Designing a minibinder against a CheW-like domain

The target was a CheW-like domain-containing protein from Rhodospirillales. Its site consisted mostly of beta strands, bordered by loops and a little helix.

Target sequence: MNQTHDLAAVEPTLELVTMSLGEHAFGVAVKHVHDILGPQQVAAVPLTSEAVLGSINLRGRIVTVLDLAVVLGLKRVTEADRALNVVIADDKELYALMVDNVGEVMTLPCSTLEPLPPTFPAGWRAISNGIFKLPDHLLLTLEPDRILAVIKAQSGKQA

Starting binder, 83 residues: MSIKERLKVELETLFKLIKGGMTISEAMKYVDEIVELAKEAGKDVKKDLEELKKEFKKFLKKYNEEQKAKARLVIQLIFIKLQ

This is the structural model for those sequences.
């Protein structure tokens, strides 16, 4: 309890691990990032979303690897054998996002998070809580539970 | 041993574990311990950590891209938590 020493009120912040697809930047809260892996050999998983590259065995756990570019309708610039995989933990579920690169951790005031403009694709709005406007680019937040929900819905529909 | 020397030992241990496959989730426990040690050192700890960071860049030359990404992220988290 620290209610007696509110002399320098702390503005709430969000710590984000940043990642990229081409010139597009994304962030996932650090608390959800379990690991970062280099290129992975995946086992194919038929009858699932086009975003699913396959699965890997990570220390005895089966982890689905998703192509974030396909999730967002973007073009991946880096070849799969040079891409990085960000392993996301959300509650008791693990999955990985394949991305072109992993950037710096950023600490941003929660108050500067803005809703996605309505002109953004519906698929982006489905998996994001908003954007941060940075000096040179936009940073799109990614919500791990929303990504998983979209993939599960797509896997039930068969392509 | 001095606080700087203790920080160096803890960081070397952490980076060796990262090279050996430690996950970011596992590393966070060590990050918290290093942050607590650094807070005991007082106001000048950031300078000592910046010097140690430069020393460890040489070690990271032999790390692959996965290991470098993890190490850089972990170092940044230490600095963030000290502020």
């Amino acid at each position: 309890m620290n209610q007696t020493h509110d002399l320098a009120a702390v503005e709430p912040t969000l710590e984000l691990v940043t990642m990229s697809l081409g010139e597009h930047a994304f962030g996932v809260a650090v608390k959800h990032v379990h690991d970062i892996l280099g290129p992975q050999q995946v086992a194919a998983v038929p009858l699932t979303s086009e975003a699913v590259l396959g699965s890997i065995n990570l220390r005895g756990r089966i982890v689905t690897v998703l192509d974030l570019a396909v999730v967002l309708g973007l073009k991946r610039v880096t070849e799969a054998d040079r891409a990085l995989n960000v392993v996301i933990a959300d509650d008791k579920e693990l999955y990985a996002l394949m991305v072109d690169n992993v950037g710096e951790v950023m600490t941003l005031p929660c108050s500067t998070l803005e809703p996605l403009p309505p002109t953004f694709p519906a698929g982006w709005r489905a998996i994001s809580n908003g954007i941060f406007k940075l000096p040179d680019h936009l940073l799109l937040t990614l919500e791990p539970d929303r990504i998983l929900a979209v993939i599960k819905a797509q896997s039930g529909k068969q392509a | 041993m001095s606080i700087k020397e203790r920080l160096k030992v803890e960081l070397e241990t952490l980076f060796k574990l990262i090279k050996g496959g430690m996950t970011i989730s596992e590393a966070m426990k060590y990050v918290d311990e290093i942050v607590e040690l650094a807070k005991e050192a007082g106001k000048d700890v950031k300078k000592d950590l910046e010097e140690l960071k430069k020393e460890f860049k040489k070690f990271l030359k032999k790390y692959n891209e996965e290991q470098k990404a993890k190490a850089r992220l972990v170092i940044q988290l230490i600095f963030i938590k000290l502020q």

The binder faced the site with helix 2, the loop before it, and helix 4. Each design was compared with the reference, the best binder up to that point. All structures and outcomes here came from prediction, and none from experiment. Residues belong to the binder unless labelled as the target's.

1. Where M22->F/I24->E/A69->V was made, predicted affinity fell steeply. No reliable binding arrangement emerged. I24 had rested against target D35 and I36, so glutamate may have brought a repelling charge to a partly nonpolar spot, although M22 and A69 changed too.

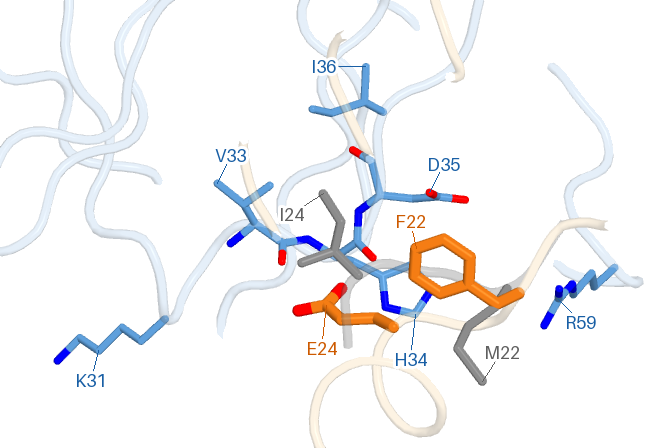
I24->E and M22->F overlaid on the earlier pose near target H34, D35, I36 and R59, with old side chains gray, new ones orange and target residues blue. The close-ups each come from a single predicted structure, whose polar contacts are dashed; the discussion ignores those that don't recur across predictions.

2. I'd call S25->E/E26->D/L77->Q a heavy loser for predicted binding. The shorter D26 lost the salt bridge to target R59. E25 kept its hydrogen bonds to target H34 but stopped packing against it, and Q77 set a polar amide against nonpolar target V30. Any of these could have contributed.

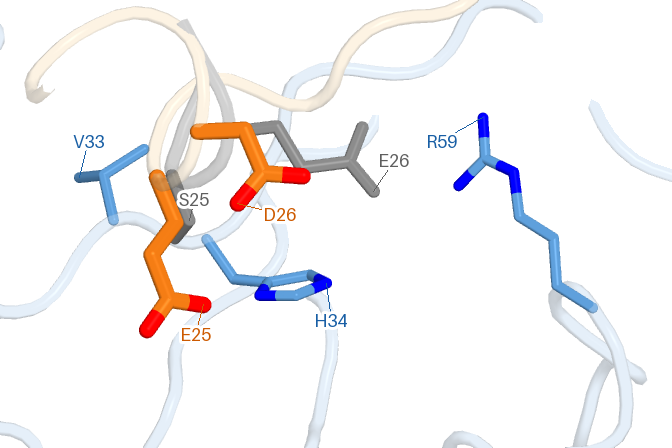
S25->E and E26->D near target V33, H34 and R59.

3. The K70->A variant was expected to bind far more weakly than the reference. Lysine, in helix 4, had formed a salt bridge with target D35 and leaned on target I36. Alanine offered neither charge nor reach, and the complex could not be modelled with confidence.

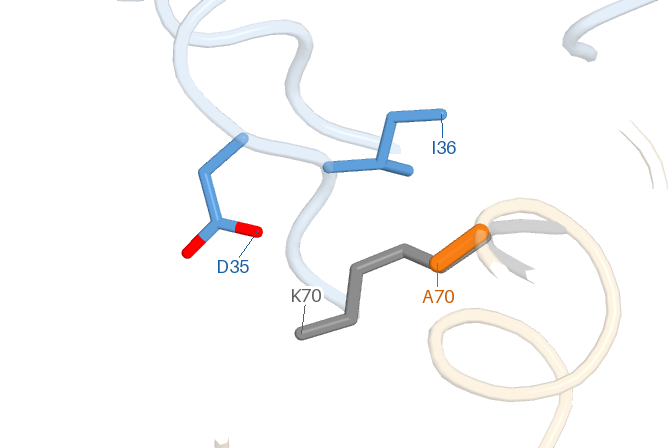
K70->A overlaid on the earlier pose beside target D35 and I36.

4. Under K70->I, interaction with the target was predicted to be strongly disfavoured. Again no dependable pose appeared. Nonpolar bulk did not replace lysine, which suggested that the pairing with target D35 mattered.

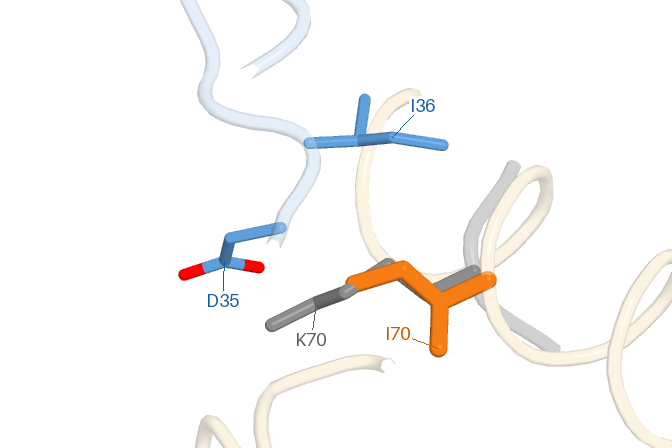
K70->I beside target D35 and I36.

5. When T23->D/I24->L/L73->M was introduced, the modelled complex was weaker. D23 gained a hydrogen bond to target H34 and a salt bridge to target R59, but E26 lost its own bridge to that arginine. L24 shifted toward target V33, M73 added contact with target I36, and I80 left target V105. The new contacts apparently failed to repay the losses.

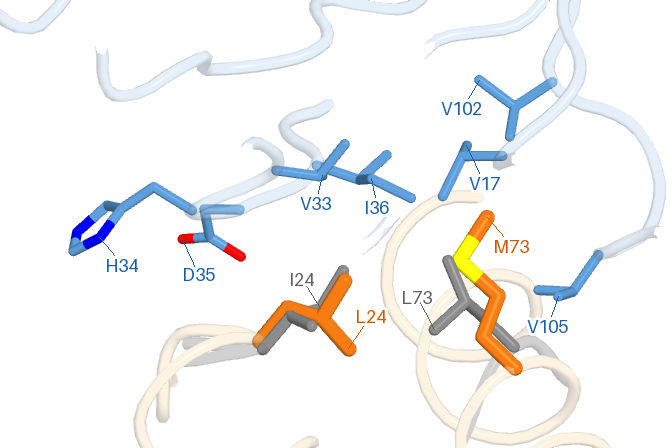
L73->M and I24->L among target V17, V33, I36 and V105.

6. Where A69->Y was made, computed affinity dropped sharply. Alanine had sat against target I36, whereas tyrosine only grazed target V102. K70 also lost target I36, and L73 lost target V17. The ring was probably too large to let helix 4 settle.

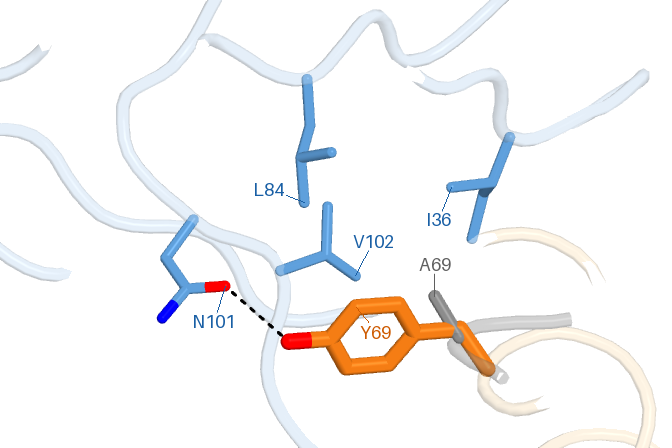
A69->Y near target I36, L84 and V102.

7. I'd call E66->I/K70->I/L73->F a major loser for predicted binding. No credible pose was found. The design gave up the glutamate that hydrogen-bonded to the backbone of target G38, and it repeated K70->I, which had been very damaging alone, so little could be learned about F73.

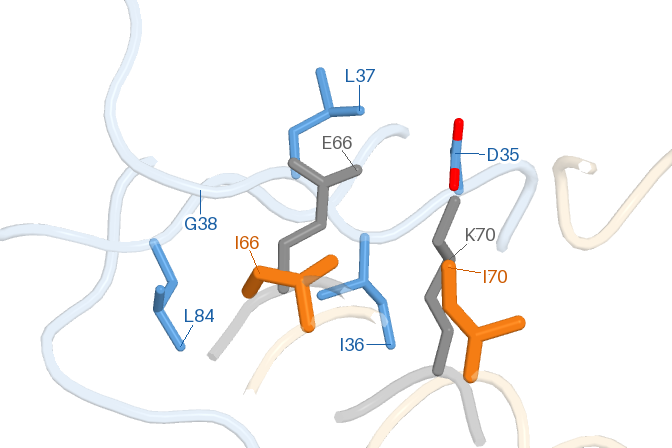
E66->I and K70->I near target D35, I36, L37 and G38.

8. The K81->R variant was expected to bind more strongly than the reference. Lysine had made no lasting contact, whereas arginine formed a salt bridge with target E15, perhaps because its broad guanidinium group engaged the carboxylate more readily. I24 meanwhile traded side-chain contact with target I36 for target H34. This design became the reference.

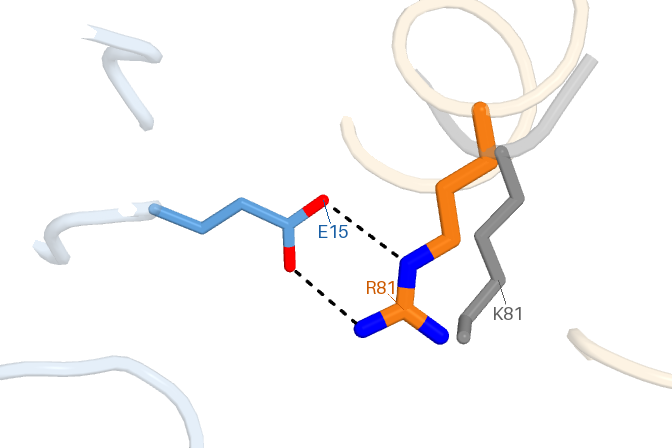
K81->R beside target E15.

9. Under I24->F/Q76->E/I80->K, interaction with the target was predicted to be essentially unaffected. F24 reached target V30 and V33 and added a backbone hydrogen bond to target D35, while K80 preserved contact with target V105. E76, however, placed a negative charge near target E104. Gains and repulsion may have cancelled, and the reference stayed.

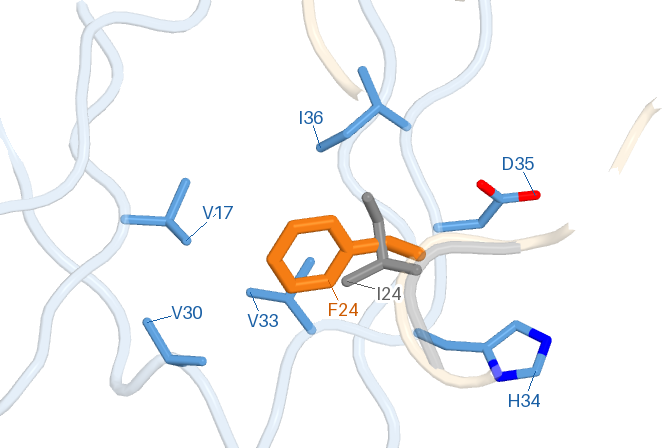
I24->F among target V30, V33, H34 and D35.

10. When S25->G was introduced, the modelled complex was weaker. The backbone hydrogen bond to target H34 survived, but serine's other hydrogen bond and its packing against that histidine disappeared. Glycine's flexibility may also have loosened the start of helix 2.

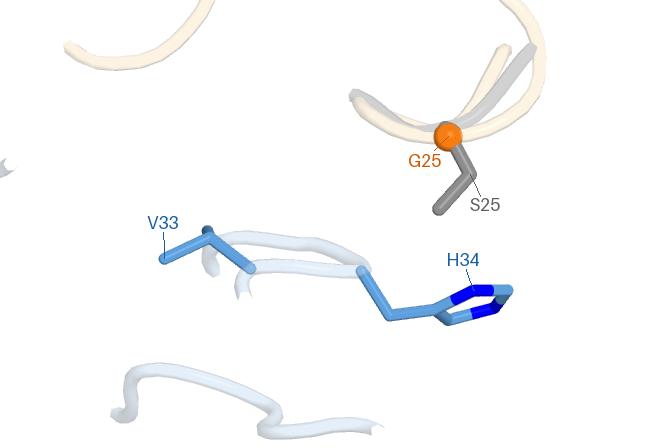
S25->G beside target V33 and H34.

11. Where E66->R was made, predicted affinity plunged. Glutamate had lain along target I36 and L37 and hydrogen-bonded to the backbone of target G38. Arginine kept only target L37, and A69 lost target I36. A backbone NH needs an acceptor, a role that arginine's side chain presumably could not fill.

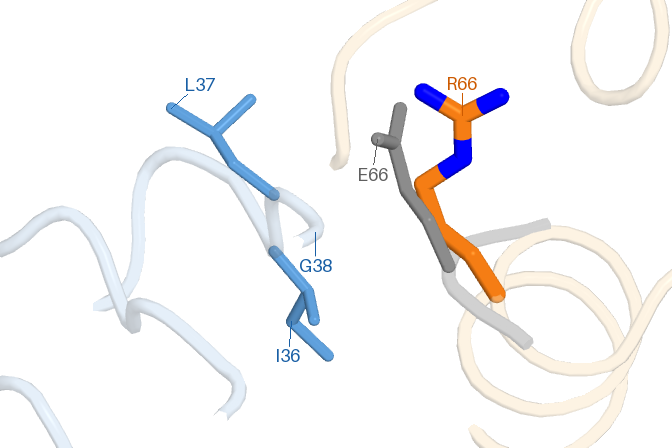
E66->R near target I36, L37 and G38.

12. I'd call S25->K/A69->I/I80->K a winner for predicted binding. K25 retained the backbone hydrogen bond and packing with target H34, so serine's hydroxyl seemed dispensable. I69 moved from target I36 to the nonpolar target L84 and V102, and K80 stayed against target V105. R72 gained hydrogen bonds to the backbone of target V102 and G103. No substitution could be credited alone, and all three entered the reference.

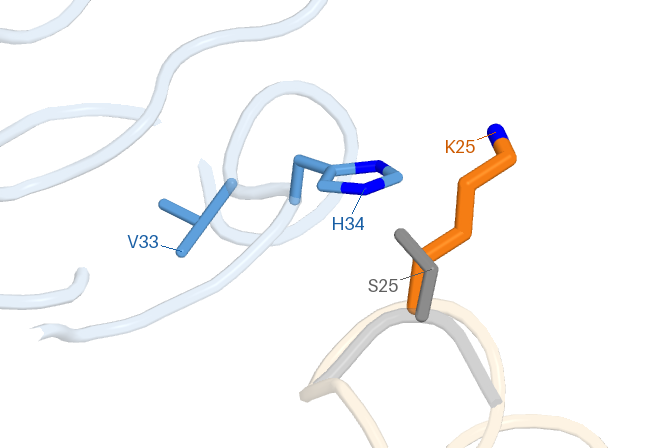
S25->K beside target V33 and H34.

13. The I24->N variant was expected to bind much more weakly than the reference. Asparagine hydrogen-bonded to the backbone of target V33 but gave up isoleucine's packing against target V33 and D35, along with the backbone bond to the latter. L77 also left target V30, and E66 and K70 left target I36. The position appeared to need nonpolar bulk more than another polar group.

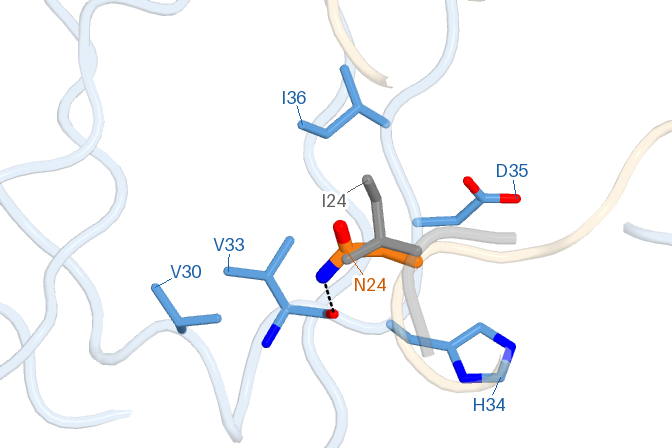
I24->N among target V30, V33, H34 and D35.

14. Under M22->I/I24->F/Y63->F, interaction with the target was predicted to be favoured. F24 kept isoleucine's contacts and extended to target V30, while I69 picked up target I36. I22 merely brushed target D35, and F63 had no persistent contact. The ring at 24 was the likeliest contributor, though it was never tested alone. All three substitutions were carried forward.

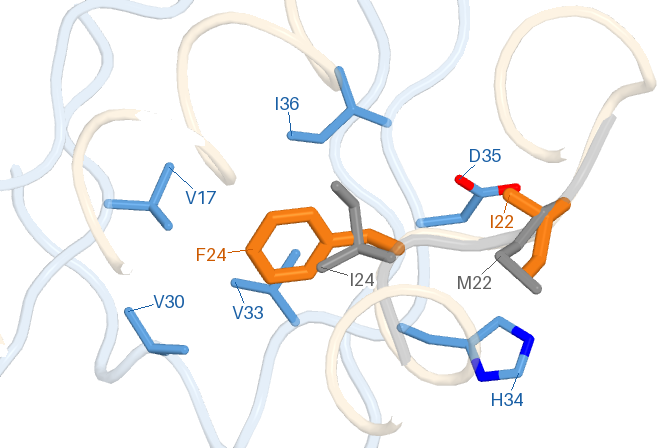
I24->F and M22->I near target V30, V33, H34 and D35.

15. When G21->Q/F24->L/K80->Y was introduced, the modelled complex was weaker. Q21 preserved the backbone hydrogen bond to target R59, and Y80 added contact with target T107. L24, however, no longer lay against target V30 or D35. That smaller footprint was a plausible cause, as was losing a flexible glycine from the loop.

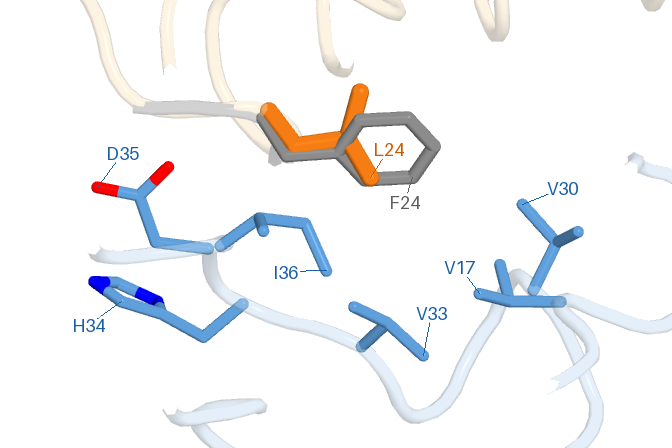
F24->L among target V30, V33 and D35.

16. Where F24->W/Q76->V/R81->Q was made, computed affinity fell a long way. W24 reached target I36 and V105 but left target V30. V76 lost the hydrogen bonds to target E104 and the backbone of target V105, and Q81 lost the salt bridge to target E15. With those polar links gone as well, tryptophan could not be judged separately.

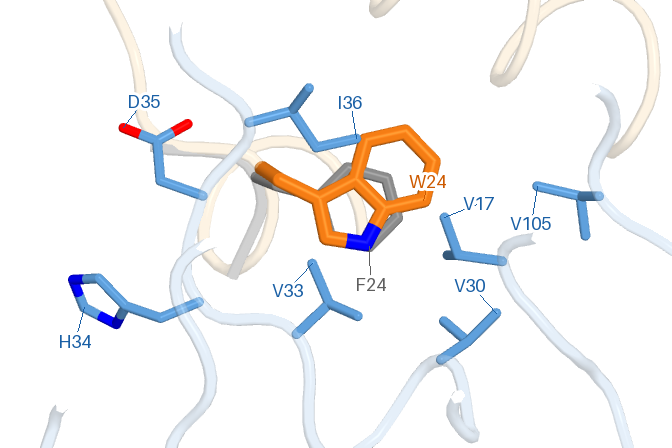
F24->W among target V30, V33, I36 and V105.

17. I'd call I22->T/E66->N/K70->R a severe loser for predicted binding. R70 still paired with target D35, N66 still bonded to the backbone of target G38, and T22 remained peripheral. N66 did lose target I36, and helix 4 shed contacts with target V102 and E104, but these changes did not clearly explain so large a drop.

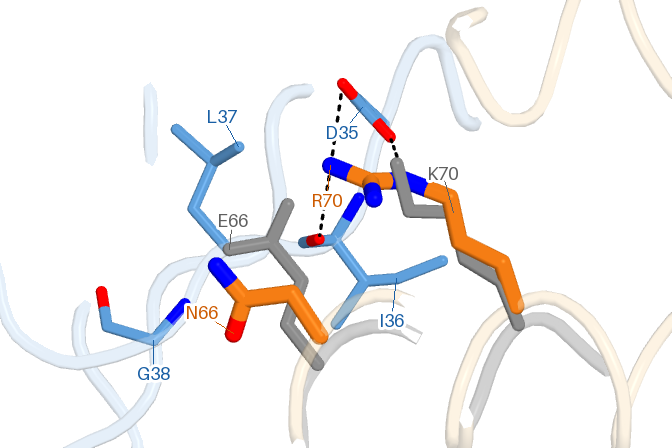
E66->N and K70->R near target D35, I36, L37 and G38.

18. The K70->F variant was expected to bind more weakly than the reference. The ring made only glancing contact with target D35, and the salt bridge was gone. E66 lost its hydrogen bond to target G38 and F24 left target V30, suggesting that the lysine helped position the wider interface.

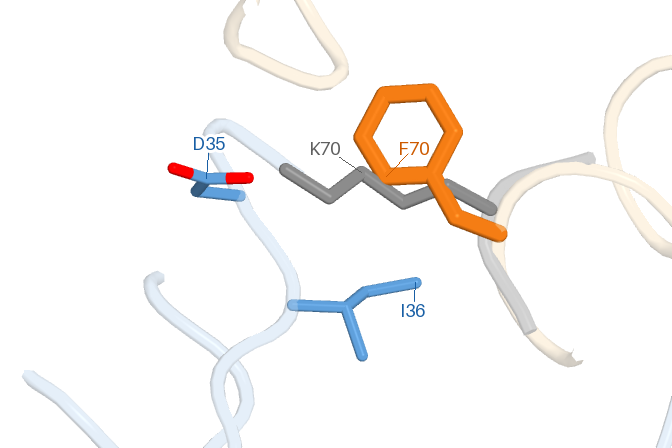
K70->F beside target D35 and I36.

The best overall was design 14, which carried M22->I/I24->F/S25->K/Y63->F/A69->I/I80->K/K81->R relative to the start. It was predicted to bind far better than the starting binder, with a confidently modelled interface.

Final sequence: MSIKERLKVELETLFKLIKGGITFKEAMKYVDEIVELAKEAGKDVKKDLEELKKEFKKFLKKFNEEQKIKARLVIQLIFKRLQ

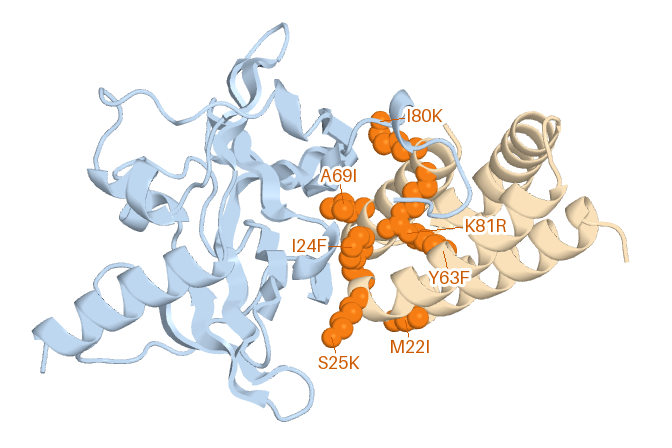
The whole final complex, with the target pale blue, the binder pale orange and side chains that differ from the start as orange spheres.

The predictions favoured a binder whose residues 24 and 25 hydrogen-bonded through their backbone to the target's strand at H34 and D35. Position 24 suited a nonpolar side chain, with phenylalanine spanning target V30, V33 and D35, and position 25 suited one able to lie against target H34. Along helix 4, the preferred design placed I69 against target I36 and V102, and L73, L77 and K80 against target V105.

Around this core, the predictions favoured lysine at 70 for target D35, arginine at 81 for target E15, and glutamate at 66 for the backbone of target G38. R72 and Q76 supplied further polar links along the target's strand from V102 to V105. The changes to avoid, on this computed evidence, were an uncharged residue at 70, arginine at 66, tyrosine at 69, glycine at 25 and a small polar side chain at 24.